The target is the UPF0223 protein YktA from Bacillus subtilis.

Target sequence: MEYQYPMNEDWTTEEAVDVIAFFQQVELAYEKGADREELLKAYRRFKEIVPGKAEEKKLCGEFEEQSTYSPYRTVKQARESDHAKIKM

Starting binder sequence: SKVAEIEERLGRLLRSLIAQVFHQSANKKPGLRKKVDKLLDKVMAIVDNGEEAKFAELVKEQENEDLRILVQFAASQYALFLKAKAKEVALLN

Backbone model:
Amino acid sequence: MEYQYPMNEDWTTEEAVDVIAFFQQVELAYEKGADREELLKAYRRFKEIVPGKAEEKKLCGEFEEQSTYSPYRTVKQARESDHAKIKM
Amino acid sequence: SKVAEIEERLGRLLRSLIAQVFHQSANKKPGLRKKVDKLLDKVMAIVDNGEEAKFAELVKEQENEDLRILVQFAASQYALFLKAKAKEVALLN
């Protein structure tokens, strides 16, 4: 995987790490499967850091353009699934 | 060798990601830049020598919260790198 995670220079160190953790859960969901609760926990933290829908769409779009993985579809699956593992 | 090629590629991705996050942290708090740069050198030495156990001691040495987070992040990414390498190497068989 040869891409960079979307980054906002205004994020603290902890915030930057937590945003990367969310995108890595999305990668895990597409590759070998992500734990549903861990993925949703990472998304909730991501929304605390990026509460605005416009910024979320921009960041997730940049990530999807580079990775081909959809954060939106992944989170939707995690919310709607009754399985402990989310595999996209 | 194919194993060496896998390790070199995954190692470049690992180091690039660690550097990206360290640089982001230093740019956000320029007063920590010297400490962040020195810490990055230590982290890269640990990565280069495969000394995963040294991350825990390095974390304990950091009194600054941002520096602790950076080392913890590096340690977590190194663990993921080892898992990815083991998986790709296994697929060669």

All structures and binding outcomes here are computed predictions, and none comes from an assay.

## Step 1: L17T

L17T, in the binder's first helix, makes predicted binding stronger. Leucine and threonine both rest against target Y5, so the contacts do not explain the gain, though a smaller side chain may fit more easily. Binder E65 also moves away from the like charge of target E14. The mutation is carried forward.

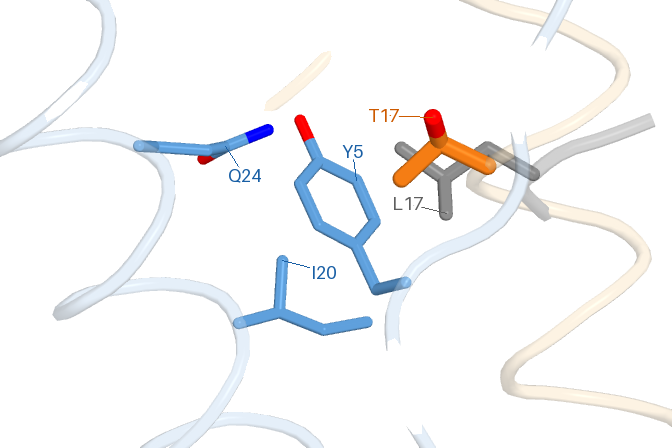
L17T beside target Y5, I20 and Q24, with the old side chain gray, the new one orange and target residues blue. In every panel, a dashed line is a polar contact in that particular model; only those that persist from model to model count as bonds in the text.

## Step 2: Q24F

With Q24F in the binder's helix 1, the modelled association seems to hold. The glutamine hydrogen-bonds to the backbone of target N8, E9 and W11. Phenylalanine cannot, but it lies against M7, N8, E9 and W11 in that target loop and reaches A16. Broader packing may offset the lost bonds. The binder keeps Q24.

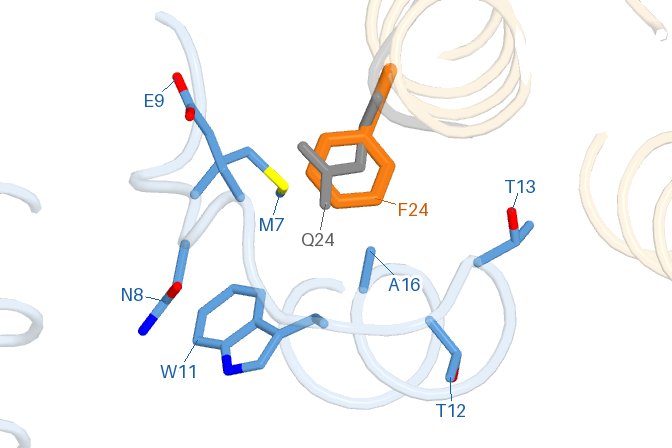
Q24F with target M7, N8, E9, W11 and A16.

## Step 3: K28W

Predicted binding after K28W remains comparable. The lysine, in helix 1, touches target D10 and W11 and hydrogen-bonds to the D10 backbone, whereas tryptophan leans on target W11 and T12. This looks like an even trade of a polar contact for ring surface, and K28 stays.

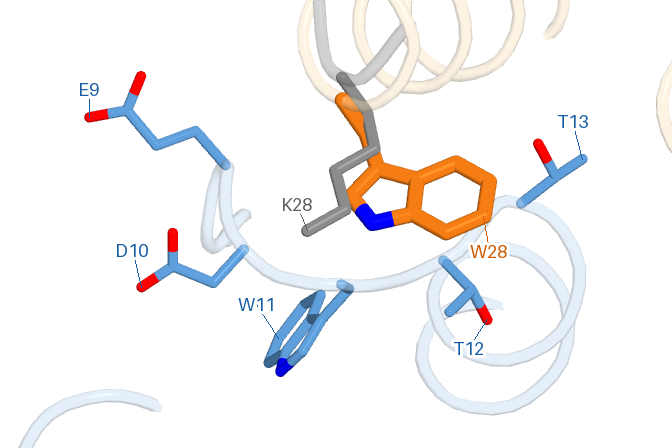
K28W along the target stretch from E9 to T13.

## Step 4: D66Y

D66Y, in the binder's helix 4, makes computed binding far weaker. The aspartate sits against target T13, and there may be no room there for an aromatic ring. That is only an inference, because the variant cannot be placed reliably on the target. The mutation is dropped.

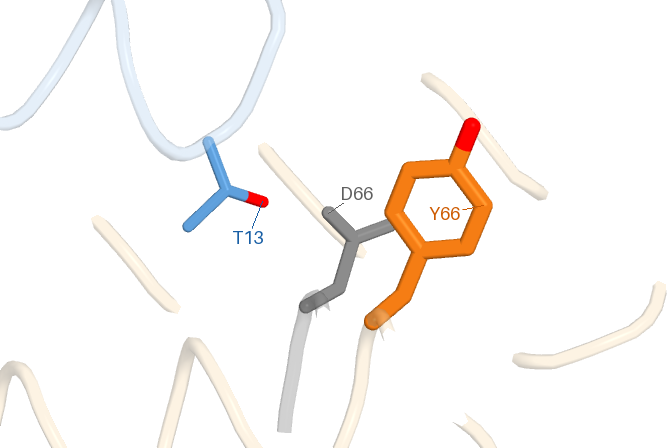
D66Y near target T13.

## Step 5: D66H

With D66H, the predicted association deteriorates sharply. Histidine loses the aspartate's contact with target T13 and finds no stable partner. Binder Q24 and K28 also give up contacts with target E9 and D10, despite new hydrogen bonds elsewhere. Both rings fare badly, suggesting that the site prefers a short side chain, an acidic one, or both. D66 is retained.

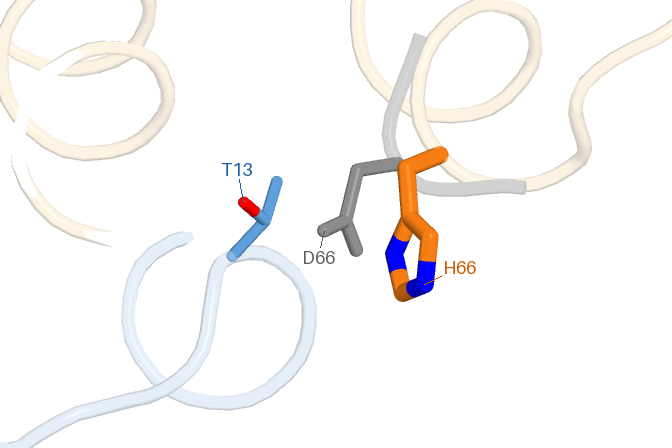
D66H near target T13.

## Step 6: L13K

Modelled binding improves after L13K. The leucine, in helix 1, lies against target E2, while the lysine forms a salt bridge with target E27. A long side chain bringing positive charge to that carboxylate is the likely source of the gain. L13K joins L17T in the best design so far.

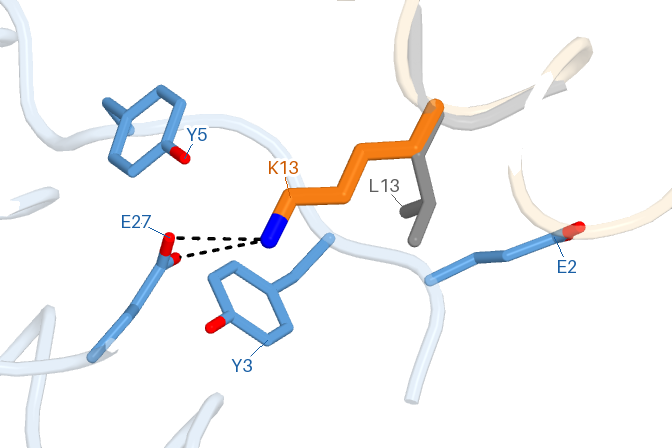
L13K among target E2, Y3, Y5 and E27.

## Step 7: V21L and S25V

Together, V21L and S25V make predicted binding slightly stronger. In helix 1, V21 only grazes target V17 and I20, and the longer leucine settles against I20. Valine at binder position 25 gives up the serine's hydrogen bond to target T13 but stays in contact with it. Better nonpolar packing may account for the small gain, although nearby hydrogen bonds also shift and neither mutation can be credited alone. Both are carried forward.

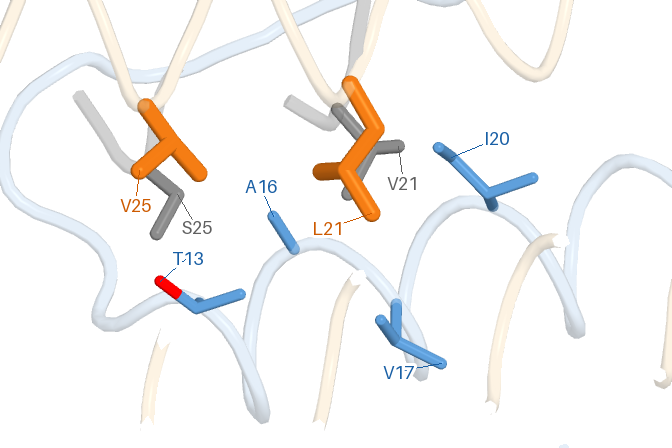
V21L and S25V facing target T13, A16, V17 and I20.

## Step 8: L21M

With L21M, the computed association seems to hold. Methionine leaves the leucine's partner, target I20, for T13, A16 and V17 on the same target helix. This largely nonpolar patch apparently accepts more than one way of packing. The best design so far keeps L21.

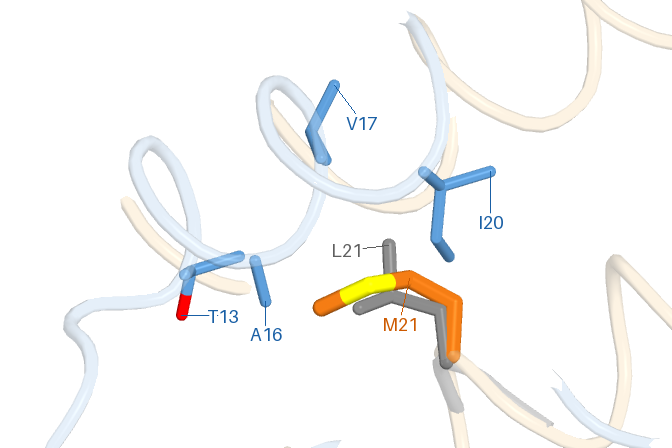
L21M facing target T13, A16, V17 and I20.

## Step 9: T17Y

Predicted binding deteriorates greatly after T17Y. The threonine touches only target Y5, while tyrosine reaches target Y3, Y5, Q24 and E27 and hydrogen-bonds to Y5 and E27. However, binder K13 loses its bonds to those same residues, and binder R12 loses its salt bridge to target E2. The ring probably displaces interactions worth more than those it adds. T17 stays.

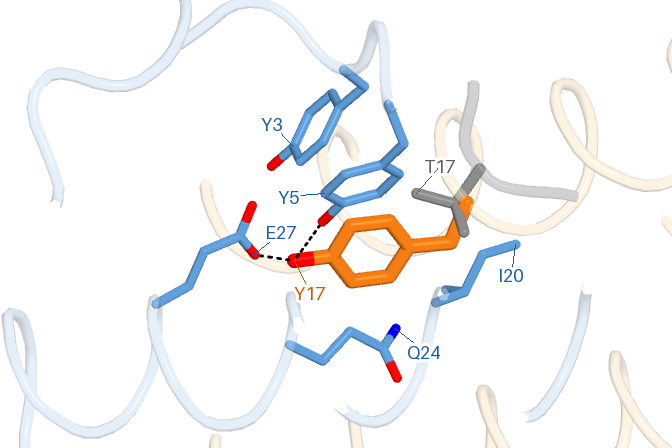
T17Y among target Y3, Y5, I20, Q24 and E27.

## Step 10: Q24S

Q24S in the binder makes no real difference to predicted binding. In the best design so far, the glutamine rests on target M7 and hydrogen-bonds to the backbone of target N8, whereas serine scarcely reaches M7. Since both a small residue and a large one are tolerated, this position seems to contribute little that is specific. The glutamine is kept.

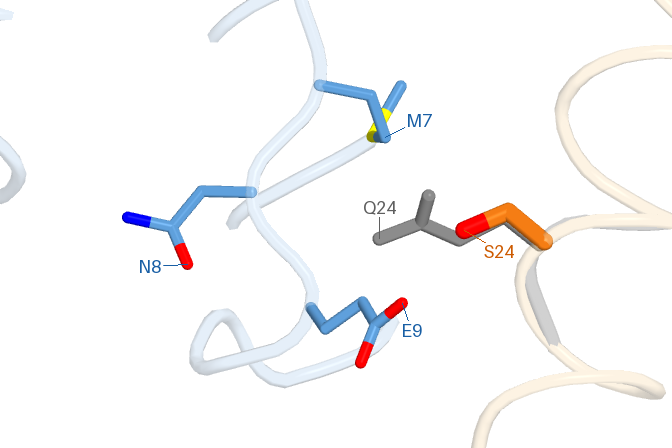
Q24S beside target M7, N8 and E9.

## Step 11: Q20L

With Q20L in helix 1, the modelled association appears unchanged. The glutamine lies along target Q4 and Y5 and hydrogen-bonds to the Y5 backbone. Leucine forfeits that bond and contacts target Y5 and M7, whose nonpolar side chains may make up the difference. Q20L is not carried forward.

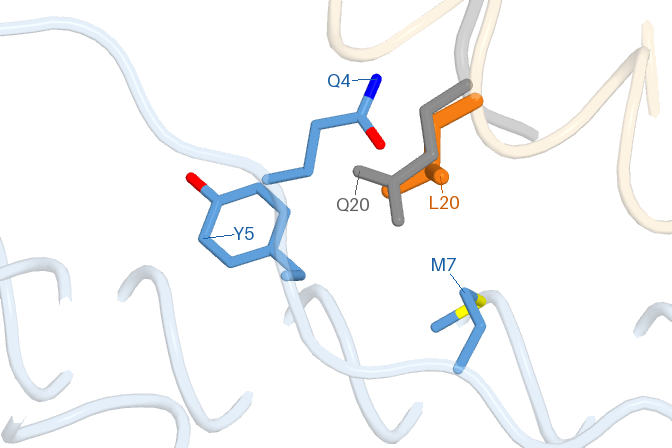
Q20L beside target Q4, Y5 and M7.

## Step 12: I69L and L80H

Computed binding after I69L and L80H, both in helix 4, remains comparable. Leucine at 69 meets target T13 just as isoleucine does. Binder L80 only brushes target Q24, and histidine makes no lasting contact there. A conservative swap and a peripheral one plausibly change little, and neither is kept.

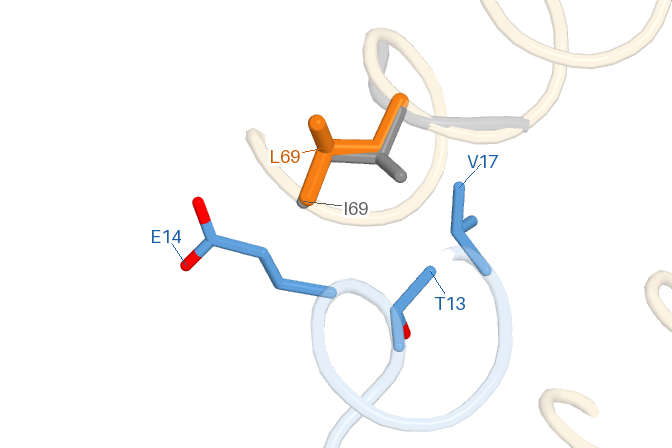
I69L with target T13, E14 and V17.

## Step 13: R12Y

R12Y, in helix 1, leaves predicted binding about the same. The arginine both lies against target E2 and forms a salt bridge with it, while tyrosine keeps only the packing. This charge pair near the target's N-terminus therefore looks dispensable. R12 remains in place.

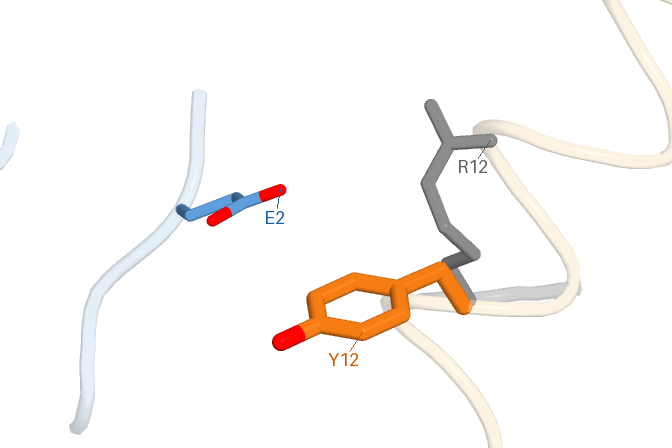
R12Y next to target E2.

## Step 14: L21W

With L21W, the predicted association deteriorates severely. The leucine fits against target I20, but the tryptophan variant yields no trustworthy arrangement of the complex, so its contacts cannot be read. Given that valine, leucine and methionine are all accommodated, the rigid indole is probably too bulky. L21 is retained.

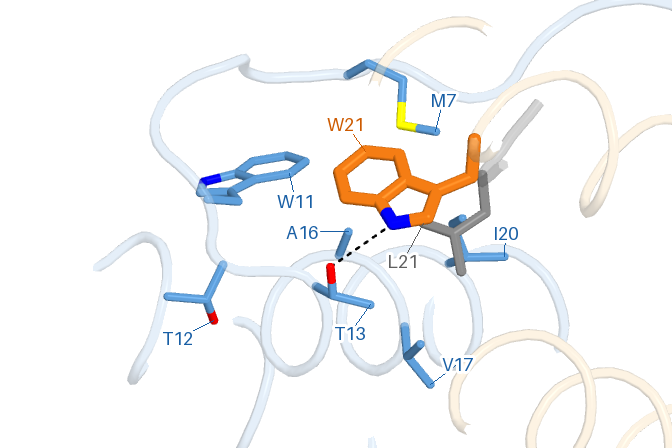
L21W with target M7, W11, T13, A16, V17 and I20.

## Step 15: L91Q

Modelled binding after L91Q remains comparable. Near the end of helix 4, the leucine touches target K32, and glutamine hydrogen-bonds to it instead. Lysine offers both a hydrocarbon stem and a polar tip, which may be why either serves. The binder keeps L91.

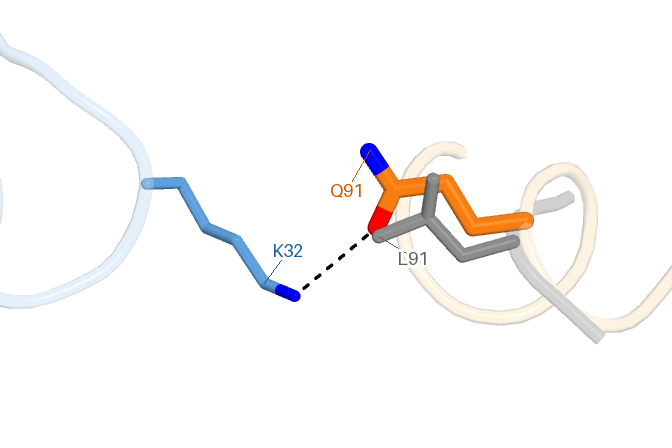
L91Q next to target K32.

## Step 16: K13F and K28R

K13F and K28R together make predicted binding weaker. Phenylalanine lies against target E2, Y3 and Y5, but cannot reproduce the lysine's salt bridge to target E27 or its hydrogen bond to Y5. Arginine at 28 spreads over target E9 to T12, keeping the bond to the W11 backbone and exchanging the one to D10 for one to T13. The lost salt bridge is the likelier cause, in line with step 6, but the paired change cannot establish that. Both mutations are dropped.

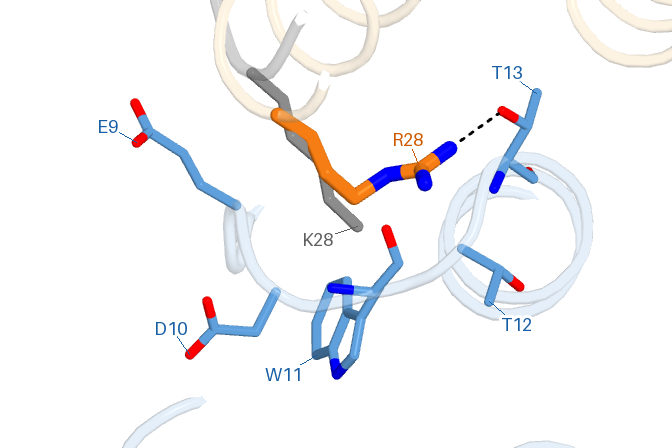
K28R along the target stretch from E9 to T13.

## Step 17: I69V

With I69V, the computed association seems to hold. Valine preserves the isoleucine's contact with target T13 and also touches target E14, whose like charge is again close to binder E65. The exact shape of the aliphatic side chain appears to matter little here. I69 stays.

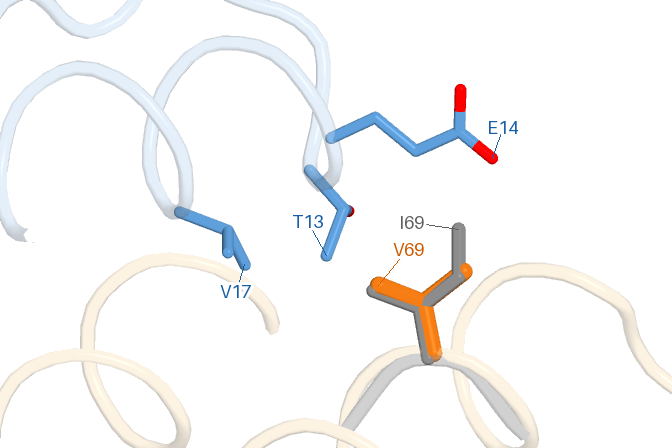
I69V with target T13, E14 and V17.

## Step 18: L21I and E88D

Predicted binding after L21I and E88D remains comparable. Isoleucine shifts the packing from target I20 to A16 and V17. In helix 4, aspartate forms a salt bridge with target K32, which the glutamate simply rests against. The two changes may each be neutral or may cancel, and neither is carried forward.

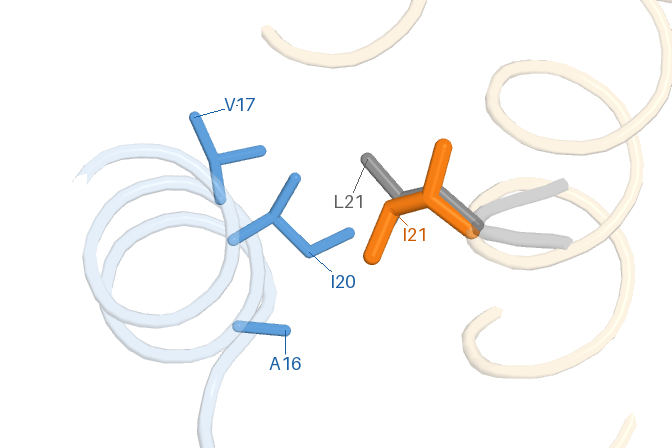
L21I facing target A16, V17 and I20.

## The best design and what the target wants

The best design overall is the one from step 7, carrying L13K, L17T, V21L and S25V. Its predicted binding is far stronger than that of the starting binder, and its interface is modelled with confidence.

Final sequence: SKVAEIEERLGRKLRSTIAQLFHQVANKKPGLRKKVDKLLDKVMAIVDNGEEAKFAELVKEQENEDLRILVQFAASQYALFLKAKAKEVALLN

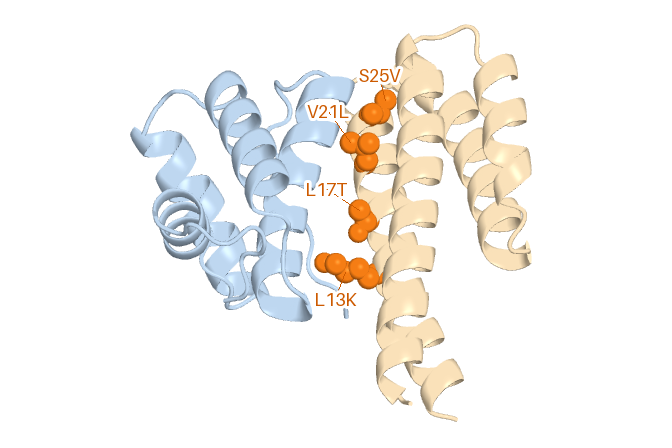
The whole final complex, with the target pale blue, the binder pale orange and side chains that differ from the start as orange spheres.

The predictions favor a binder that lays helix 1 along the target's N-terminal loop and the adjoining helix, with helix 4 alongside. At binder position 13 they favor lysine, which reaches target E27 and Y5, and at 17 a small residue such as threonine, which seems to leave room for those bonds. Position 21 suits a medium-sized nonpolar side chain against target A16, V17 and I20, and leucine there with valine at 25 gives a slight edge. At 66, facing target T13, aspartate is much preferred to either ring tried. Binder F73 covers target V17 and I20, and binder Q77 hydrogen-bonds to target Q24, but neither is varied, so their importance is untested.

Binder positions 12, 20, 24, 28, 69 and 91 each accept a substitution with little predicted change, and extra contacts there bring no evident gain. What the predictions disfavor is a bulky ring at 17, 21 or 66 and, less certainly, giving up the positive charge that faces target E27.